Designing a nanobody against a RelE/ParE family toxin

Binding a protein surface that mixes greasy side chains with polar ones means displacing water from the first kind without leaving the second short of partners. That is the problem at this site on a Bacillota type II toxin-antitoxin system toxin of the RelE/ParE family. All the structures and changes in binding described here come from computation, not experiment.

Target sequence: MDRIKIYKPPDGPAQTAEFIEGLEPKLRDKVIRQILYLSRMSPAELREPHYKHFSIEKYQSLYELRERGRVVVRIIFTPCPNGDYLLLHAFVKRQKRDTEKALEHSLRLLASLWDHPEYAVEYIVKEENRK

Starting nanobody (VHH) sequence: QVQLVESGGGLVQAGGSLRLSCAASGSVSNIWSMGWYRQAPGKQRELVAAIAWFGEKRYADSVKGRFTISRDNAKNTVYLQMNSLKPGDTAVYYCNLVLNGNNGLTDYWGQGTQVTVSS

Here is the predicted structure of the unmutated complex.
Amino acid sequence: MDRIKIYKPPDGPAQTAEFIEGLEPKLRDKVIRQILYLSRMSPAELREPHYKHFSIEKYQSLYELRERGRVVVRIIFTPCPNGDYLLLHAFVKRQKRDTEKALEHSLRLLASLWDHPEYAVEYIVKEENRK
Amino acid sequence: QVQLVESGGGLVQAGGSLRLSCAASGSVSNIWSMGWYRQAPGKQRELVAAIAWFGEKRYADSVKGRFTISRDNAKNTVYLQMNSLKPGDTAVYYCNLVLNGNNGLTDYWGQGTQVTVSS
């Protein structure tokens, strides 16, 4: 998907991609469509209800994509200098603490990119899952 | 063509302060990070401080609490505020720019600026 990167560590899968593919089909399609809209937007165009920018200084590089169906889905992402967006971590939000934990985890993933920029890979949507 | 222009080095007494400045110019796009390394005679170049495009800062343990890195993205300029300087901080300080291009990360280096801390 143009302008969309995803975090993939060497010892494991792209967590966000596997999370999205594991959603029930209707919610998965909504999430993928919202990521496609993201690929066409600048950071200044990102607004509620589907996008949030975190204003606290510690998290100000982080944004949240929001969707819902049978569960409440959140994806933490960051804009890259080249205009791409990097998807970092996806989760089901059940409690307020879930967001803070995801933000802290996402900062650790970003920190790994200092030495391992290759962990940011192209996001590929599989066609067989679009039925 | 990338050019890095460093300034702010010099001679200072122990306990003093200096502010280093580094401006990047030329074909500067897709900045991954900017920062400062230092090299004392007979030693390897070591990281002092760096700041990533997403705002995260890194410091060597020996300078934490004394040095502060900051940047001005509009000017592609990085600053190093050095407080409570010690003779052990004496070194040539090099500006580092990392760009993320199609061939991966590329490092660019300034010519270096001497910092000398007298006891």
């Amino acid at each position: 998907m143009d302008r969309i990167k995803i975090y993939k560590p060497p010892d494991g899968p792209a967590q966000t991609a596997e999370f999205i593919e594991g959603l029930e089909p209707k919610l998965r399609d909504k999430v993928i469509r919202q990521i496609l809209y993201l690929s066409r937007m600048s950071p200044a165009e990102l607004r509620e209800p589907h996008y949030k920018h975190f204003s606290i200084e510690k998290y100000q590089s982080l944004y949240e994509l929001r969707e819902r169906g049978r569960v409440v889905v959140r994806i933490i992402f960051t804009p890259c200098p080249n205009g791409d967006y990097l998807l970092l971590h996806a989760f089901v939000k059940r409690q307020k603490r879930d967001t803070e934990k995801a933000l802290e985890h996402s900062l650790r993933l970003l920190a790994s990119l200092w030495d391992h920029p290759e962990y940011a890979v192209e996001y590929i949507v599989k066609e067989e899952n679009r039925k | 063509q990338v050019q890095l222009v460093e300034s702010g080095g010099g001679l200072v007494q122990a306990g003093g302060s200096l502010r280093l400045s580094c401006a990047a110019s030329g074909s500067v796009s897709n900045i991954w990070s900017m920062g400062w390394y230092r090299q004392a005679p007979g030693k390897q170049r070591e990281l002092v401080a760096a700041i990533a495009w997403f705002g995260e800062k890194r410091y060597a343990d020996s300078v934490k609490g004394r040095f502060t890195i900051s940047r001005d993205n509009a000017k592609n300029t990085v600053y190093l505020q050095m407080n409570s300087l010690k003779p052990g901080d004496t070194a040539v300080y090099y500006c580092n720019l990392v760009l993320n291009g199609n061939n991966g990360l590329t490092d660019y280096w300034g010519q270096g600026t001497q910092v000398t801390v007298s006891s």

Numbering runs sequentially along each chain, not by an antibody scheme, and residues belong to the nanobody unless assigned to the target. The site spans a helical stretch, including target Leu110, Ala111, Trp114 and Asp115, and a strand and loop from target Thr78 to Asn82. Each mutant is made from, and compared with, the best design so far, called the template.

1. Q: Asn100 and Asn103, in the CDR3 loop, make no steady contact with the toxin. Would you expect N100S+N103D to help this binder engage the target? A: Yes, it is predicted to help, and this mutant becomes the template. Ser100 only grazes target Pro81 and Asn82, and Asp103 finds no lasting partner. Elsewhere, Phe54 gains contact with target Ala111 but loses its backbone hydrogen bond to target Ser61, while Asn30 leaves target Asn82 and Ser33 leaves target Trp114. These shifts do not clearly explain the gain.

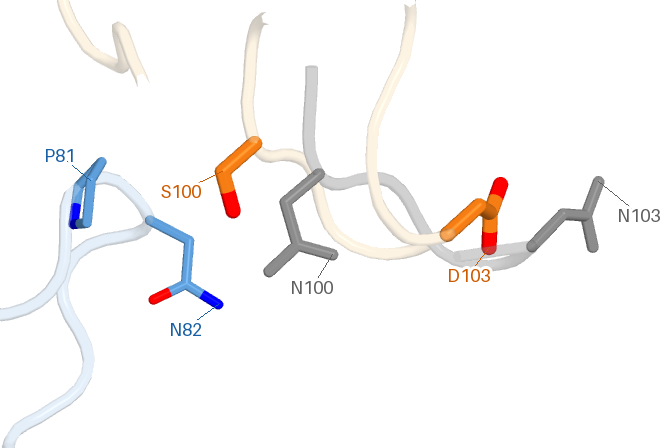
N100S+N103D beside target Pro81 and Asn82, with old side chains gray, new ones orange and target residues blue. These views use one predicted model apiece and draw its polar contacts as dashes; only those that persist from model to model count as bonds in the text.

2. Q: In CDR2, Ile51 brushes target Trp114, while Trp53 lies against target Thr78, Pro79, Pro81 and Leu110. Would I51V+W53T tighten or loosen the grip? A: Loosen it greatly, by prediction. No reliable bound arrangement emerges. Threonine is probably too small to span strand and helix as the tryptophan ring does, though this pair alone cannot assign the blame.

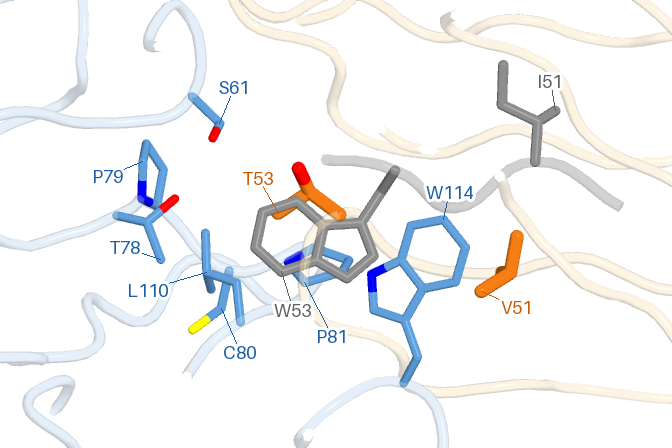
I51V+W53T with target Thr78 to Pro81, Leu110 and Trp114.

3. Q: In CDR2, Ala50 rests against target Trp114, which Ile51 only skims. What is your call on A50W+I51A: keep, cut, or indifferent? A: Cut; predicted binding worsens sharply. The nanobody cannot be placed with confidence. A bulky ring at position 50 may crowd the space that alanine leaves for the target's tryptophan, and shortening Ile51 may also unsettle the loop.

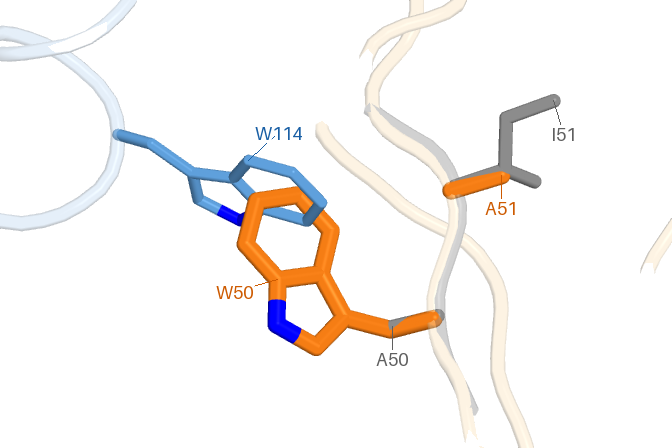
A50W+I51A laid onto the template's pose, beside target Trp114.

4. Q: In CDR2, Phe54 contacts target Leu110, Ala111 and Trp114, while Arg58 lies against target Trp114 and forms a salt bridge with target Asp115. Is F54L+R58L a gain or a loss for binding, in your view? A: A large predicted loss. There is no trustworthy pose to inspect, but leucine offers neither an aromatic face nor a positive charge, and either absence could matter.

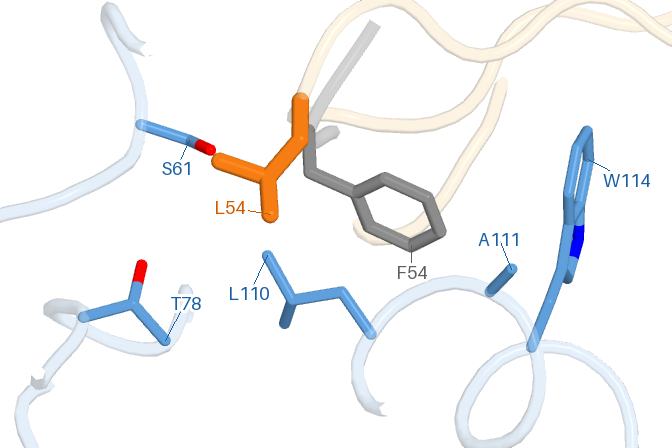
F54L laid onto the template's pose, near target Leu110, Ala111 and Trp114.

5. Q: Phe54 sits on the target helix, and Arg58 meets target Trp114 and Asp115. With F54Y+R58F, is binding increased, decreased, or unchanged? A: Greatly decreased, as computed. The nanobody adopts a different pose, with Tyr54 against target Leu110 and Leu113 and Phe58 over target Cys80, Pro81 and Asn82. Losing the salt bridge may remove a restraint on orientation, since a charge pair is choosier about its partner than a nonpolar ring is.

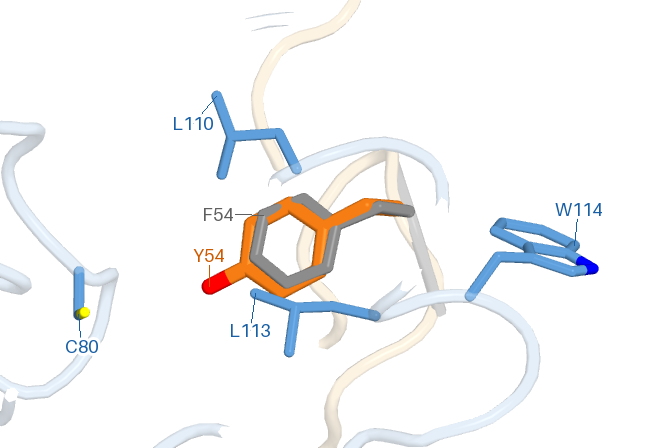
F54Y with the template laid onto the mutant's pose, near target Cys80, Leu110, Leu113 and Trp114.

6. Q: Asn30 in CDR1 touches target Pro81, and Glu56 in CDR2 lies on target Ala111 and Trp114. Should N30V+E56W help engagement? A: No, it is expected to hinder it severely. The mutant finds no convincing placement. A rigid tryptophan may be too bulky beside the helix, or branched valine may distort CDR1.

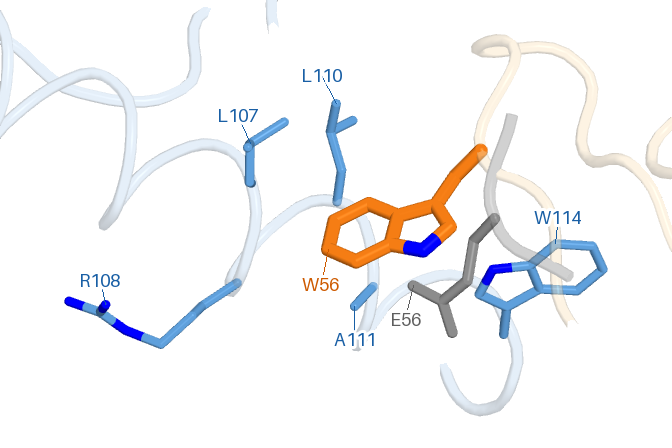
E56W near target Leu107, Leu110, Ala111 and Trp114.

7. Q: Ile31 in CDR1 just reaches target Pro81, while Arg58 engages target Trp114 and Asp115. Would I31L+R58V tighten or loosen the grip? A: Loosen it considerably, in the model. The bound geometry is uncertain. Valine lacks both the reach and the charge of arginine, a plausible cause, although the replacement at 31 may contribute.

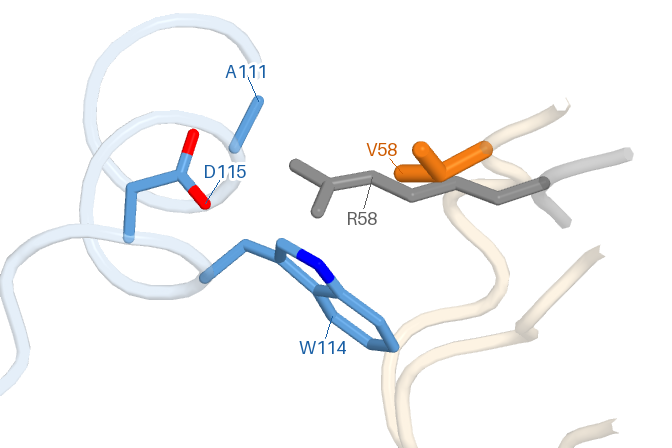
R58V with target Ala111, Trp114 and Asp115.

8. Q: Arg58 lies along target Trp114 and pairs with target Asp115, and Ser100 grazes target Pro81 and Asn82. Keep, cut, or indifferent for R58W+S100Y? A: Cut; computed binding is far worse. No dependable complex appears. Tryptophan cannot replace the charge pair, and the added rings may be hard to accommodate.

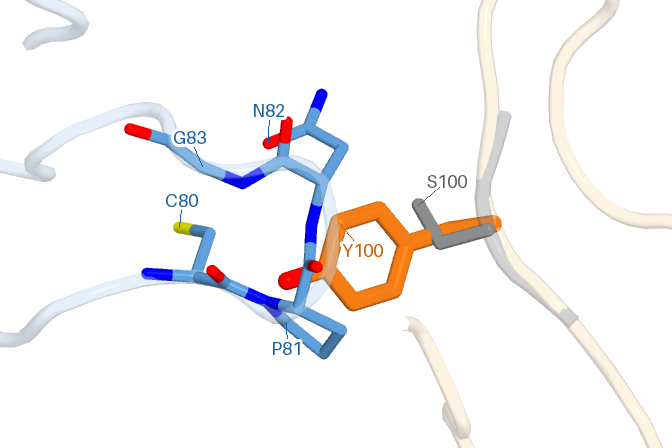
S100Y laid onto the template's pose, beside target Cys80 to Gly83.

9. Q: Trp53 reaches from the target's strand to its Leu110, and Phe54 covers target Leu110, Ala111 and Trp114. Is W53F+F54Y a gain or a loss? A: Seemingly a heavy loss in predicted binding. The pose is unresolved even though both positions remain aromatic. The smaller ring at 53 may cover too little, or the hydroxyl at 54 may be buried without a partner.

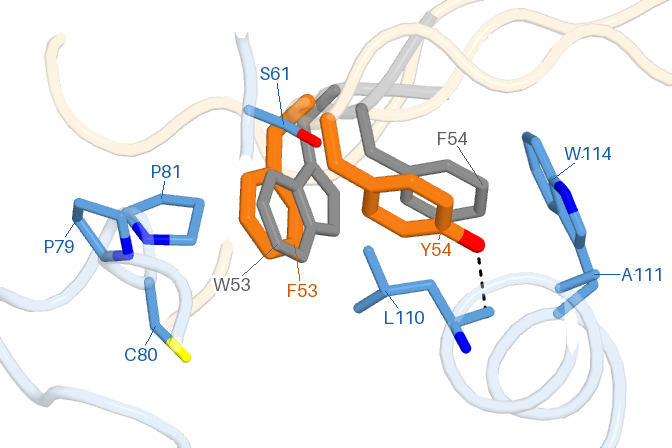
W53F+F54Y with target Pro79 to Pro81, Leu110, Ala111 and Trp114.

10. Q: Phe54 and Arg58 both press on target Trp114, with the arginine also reaching target Asp115. Does F54M+R58Y leave binding increased, decreased, or unchanged? A: Decreased, by a wide predicted margin. No binding mode is well supported. Flexible methionine may substitute poorly for a flat ring, and neutral tyrosine cannot form the salt bridge.

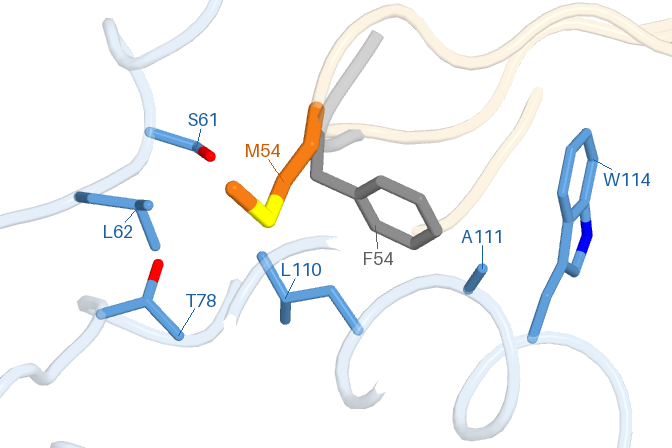
F54M laid onto the template's pose, near target Ser61, Leu110, Ala111 and Trp114.

11. Q: Glu56 lies against target Ala111 and Trp114. Would you expect E56M to help engagement? A: Yes, it is predicted to help greatly, and this mutant becomes the template. Met56 keeps the same partners. Trp32 and Ser33 now meet target Trp114, and Arg58 adds a hydrogen bond to the backbone of target Ala111, which Phe54 no longer contacts. Methionine probably covers this nonpolar patch without the cost of burying a charge, while being slimmer and more adaptable than the tryptophan tried earlier.

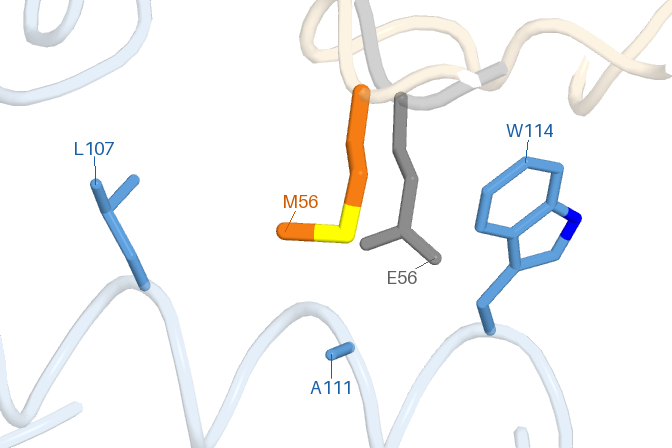
E56M beside target Leu107, Ala111 and Trp114.

12. Q: Ser29 in CDR1 lightly touches target Pro81, as Ile51 does target Trp114. Would S29G+I51K tighten or loosen the grip? A: Loosen it markedly, by prediction. Gly29 has no steady contact, and Lys51 still only skims target Trp114. Trp32 and Met56 come off that ring, and Arg58 loses its hydrogen bond to target Ala111, although Phe54 regains its backbone bond to target Ser61 and Met56 reaches target Leu107. A charge at 51 or extra flexibility at 29 may disturb the support behind the contacting residues.

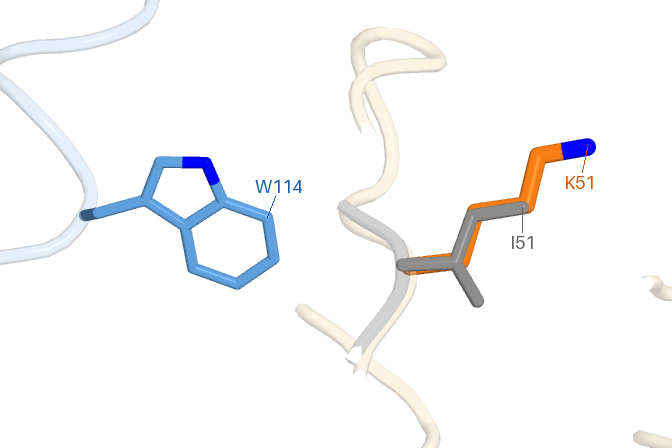
I51K with target Trp114.

13. Q: Asn30 rests on target Pro81, while Ser100 now has no steady contact. Keep, cut, or indifferent for N30G+S100L? A: Keep; predicted binding improves, and this is the new template. Gly30 only brushes target Pro81, but Leu100 settles against target Asn82. Leucine's longer reach may add useful packing, and glycine may relax CDR1; their shares cannot be separated.

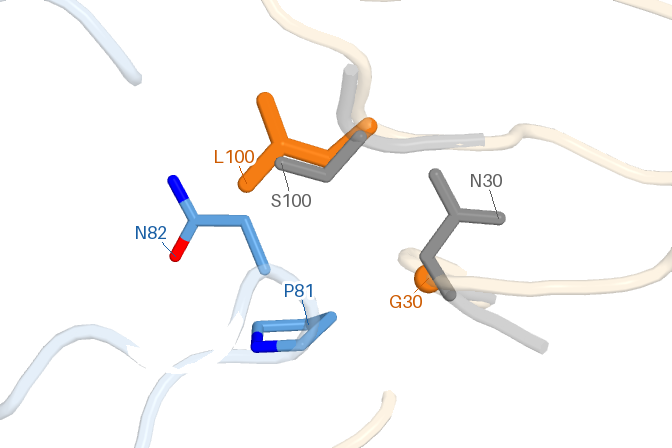
N30G+S100L beside target Pro81 and Asn82.

14. Q: Arg58 engages target Ala111, Trp114 and Asp115, and Leu100 meets target Asn82. Is R58G+L100H a gain or a loss, in your view? A: A large computed loss. His100 contacts target Pro81 and hydrogen-bonds to target Asn82, and Phe54 regains target Ala111. However, Gly58 scarcely reaches target Trp114, and Trp32 loses a hydrogen bond to that residue's backbone. The additions probably cannot repay the loss of arginine's packing and polar bonds.

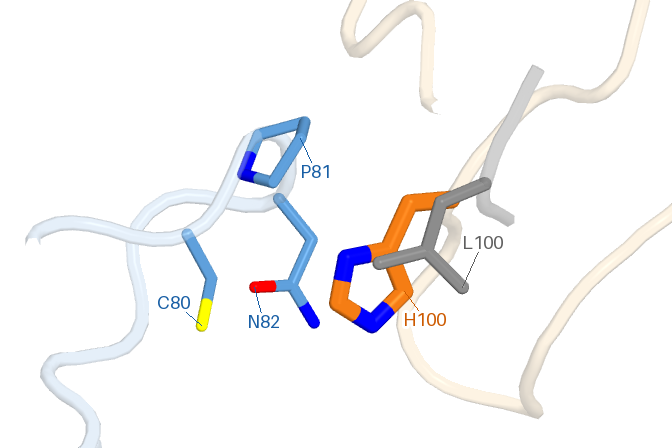
L100H with target Cys80, Pro81 and Asn82.

15. Q: Phe54 covers target Leu110 and Trp114, and Met56 covers target Ala111 and Trp114. How would you classify binding after F54D+M56L: increased, decreased, or unchanged? A: Strongly decreased, in the model. Leu56 keeps methionine's partners, but Asp54 only grazes target Ser61 and Leu110. Trp32 and Ser33 lose their hold on target Trp114. A short, charged side chain on a nonpolar patch is the likelier cause, though it is not tested alone.

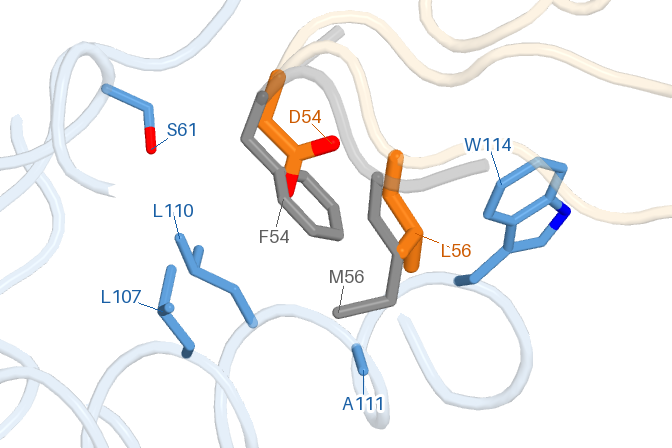
F54D+M56L with target Ser61, Leu110, Ala111 and Trp114.

16. Q: Ala50 touches target Trp114, and Leu100 touches target Asn82. Should A50I+L100F help engagement? A: No, it is predicted to hinder it. Both new side chains keep those partners, but Ser33 loses contact with target Trp114, and Trp32 loses its hydrogen bond to that residue's backbone. Extra bulk at 50 may nudge the target's tryptophan away from CDR1, although Phe100 could share the responsibility.

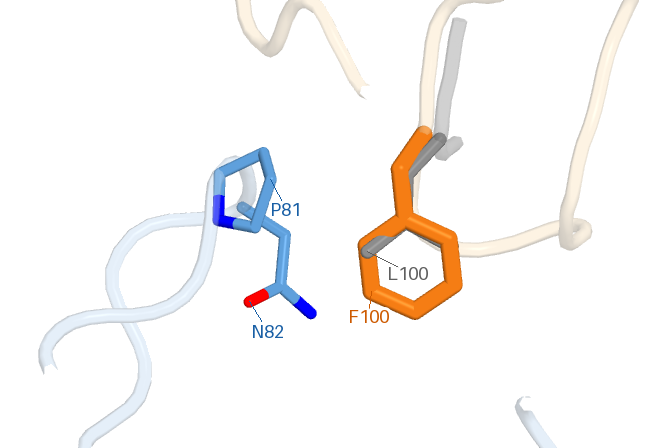
L100F beside target Pro81 and Asn82.

17. Q: Ile51 makes only glancing contact with target Trp114. Would I51V alone tighten or loosen the grip? A: Neither, likely; predicted binding is about the same, and the template stays. Val51 makes the same light contact, as might be expected of a similar branched, nonpolar residue. Although the template has since changed, this points to W53T as the main problem in mutant 2.

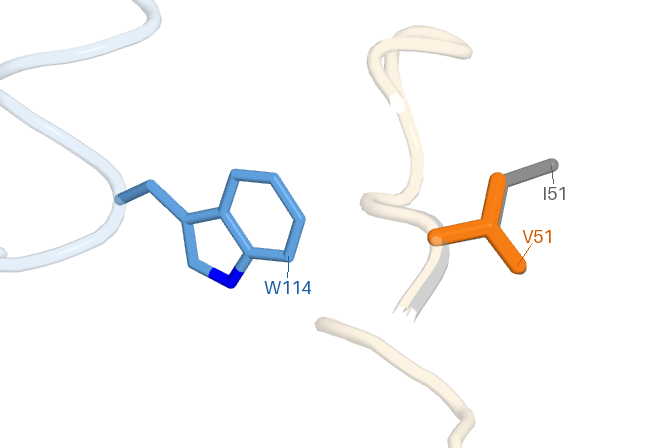
I51V with target Trp114.

The best design is mutant 13, which carries N30G+E56M+N100L+N103D relative to the start. It is predicted to bind far better than the starting nanobody, and its interface is modelled with confidence.

Final sequence: QVQLVESGGGLVQAGGSLRLSCAASGSVSGIWSMGWYRQAPGKQRELVAAIAWFGMKRYADSVKGRFTISRDNAKNTVYLQMNSLKPGDTAVYYCNLVLLGNDGLTDYWGQGTQVTVSS

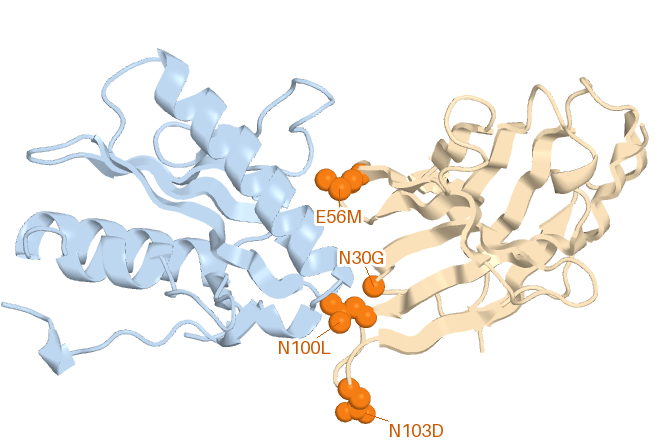
The whole final complex, with the target pale blue, the nanobody pale orange and side chains that differ from the start as orange spheres.

The predictions favor a binder that surrounds target Trp114, here with Trp32, Ser33, Ala50, Ala52, Phe54, Met56 and Arg58. Position 56 gives the clearest lesson: flexible, uncharged methionine is much preferred to glutamate. The other preferences are inferred from paired replacements. They point to a small side chain at 50, a branched nonpolar one at 51, tryptophan at 53 to bridge strand and helix, phenylalanine at 54 against target Leu110, and arginine at 58 to combine packing with a salt bridge to target Asp115. At the rim, leucine at 100 is favored together with glycine at 30, while Leu105 rests on target Pro117.

The predictions argue against removing Arg58, shrinking Trp53, enlarging Ala50, or placing charge at 51, 54 or 56. They also caution against treating aromatic rings as interchangeable or adding nonpolar bulk indiscriminately, since this surface appears to reward fit as much as greasiness.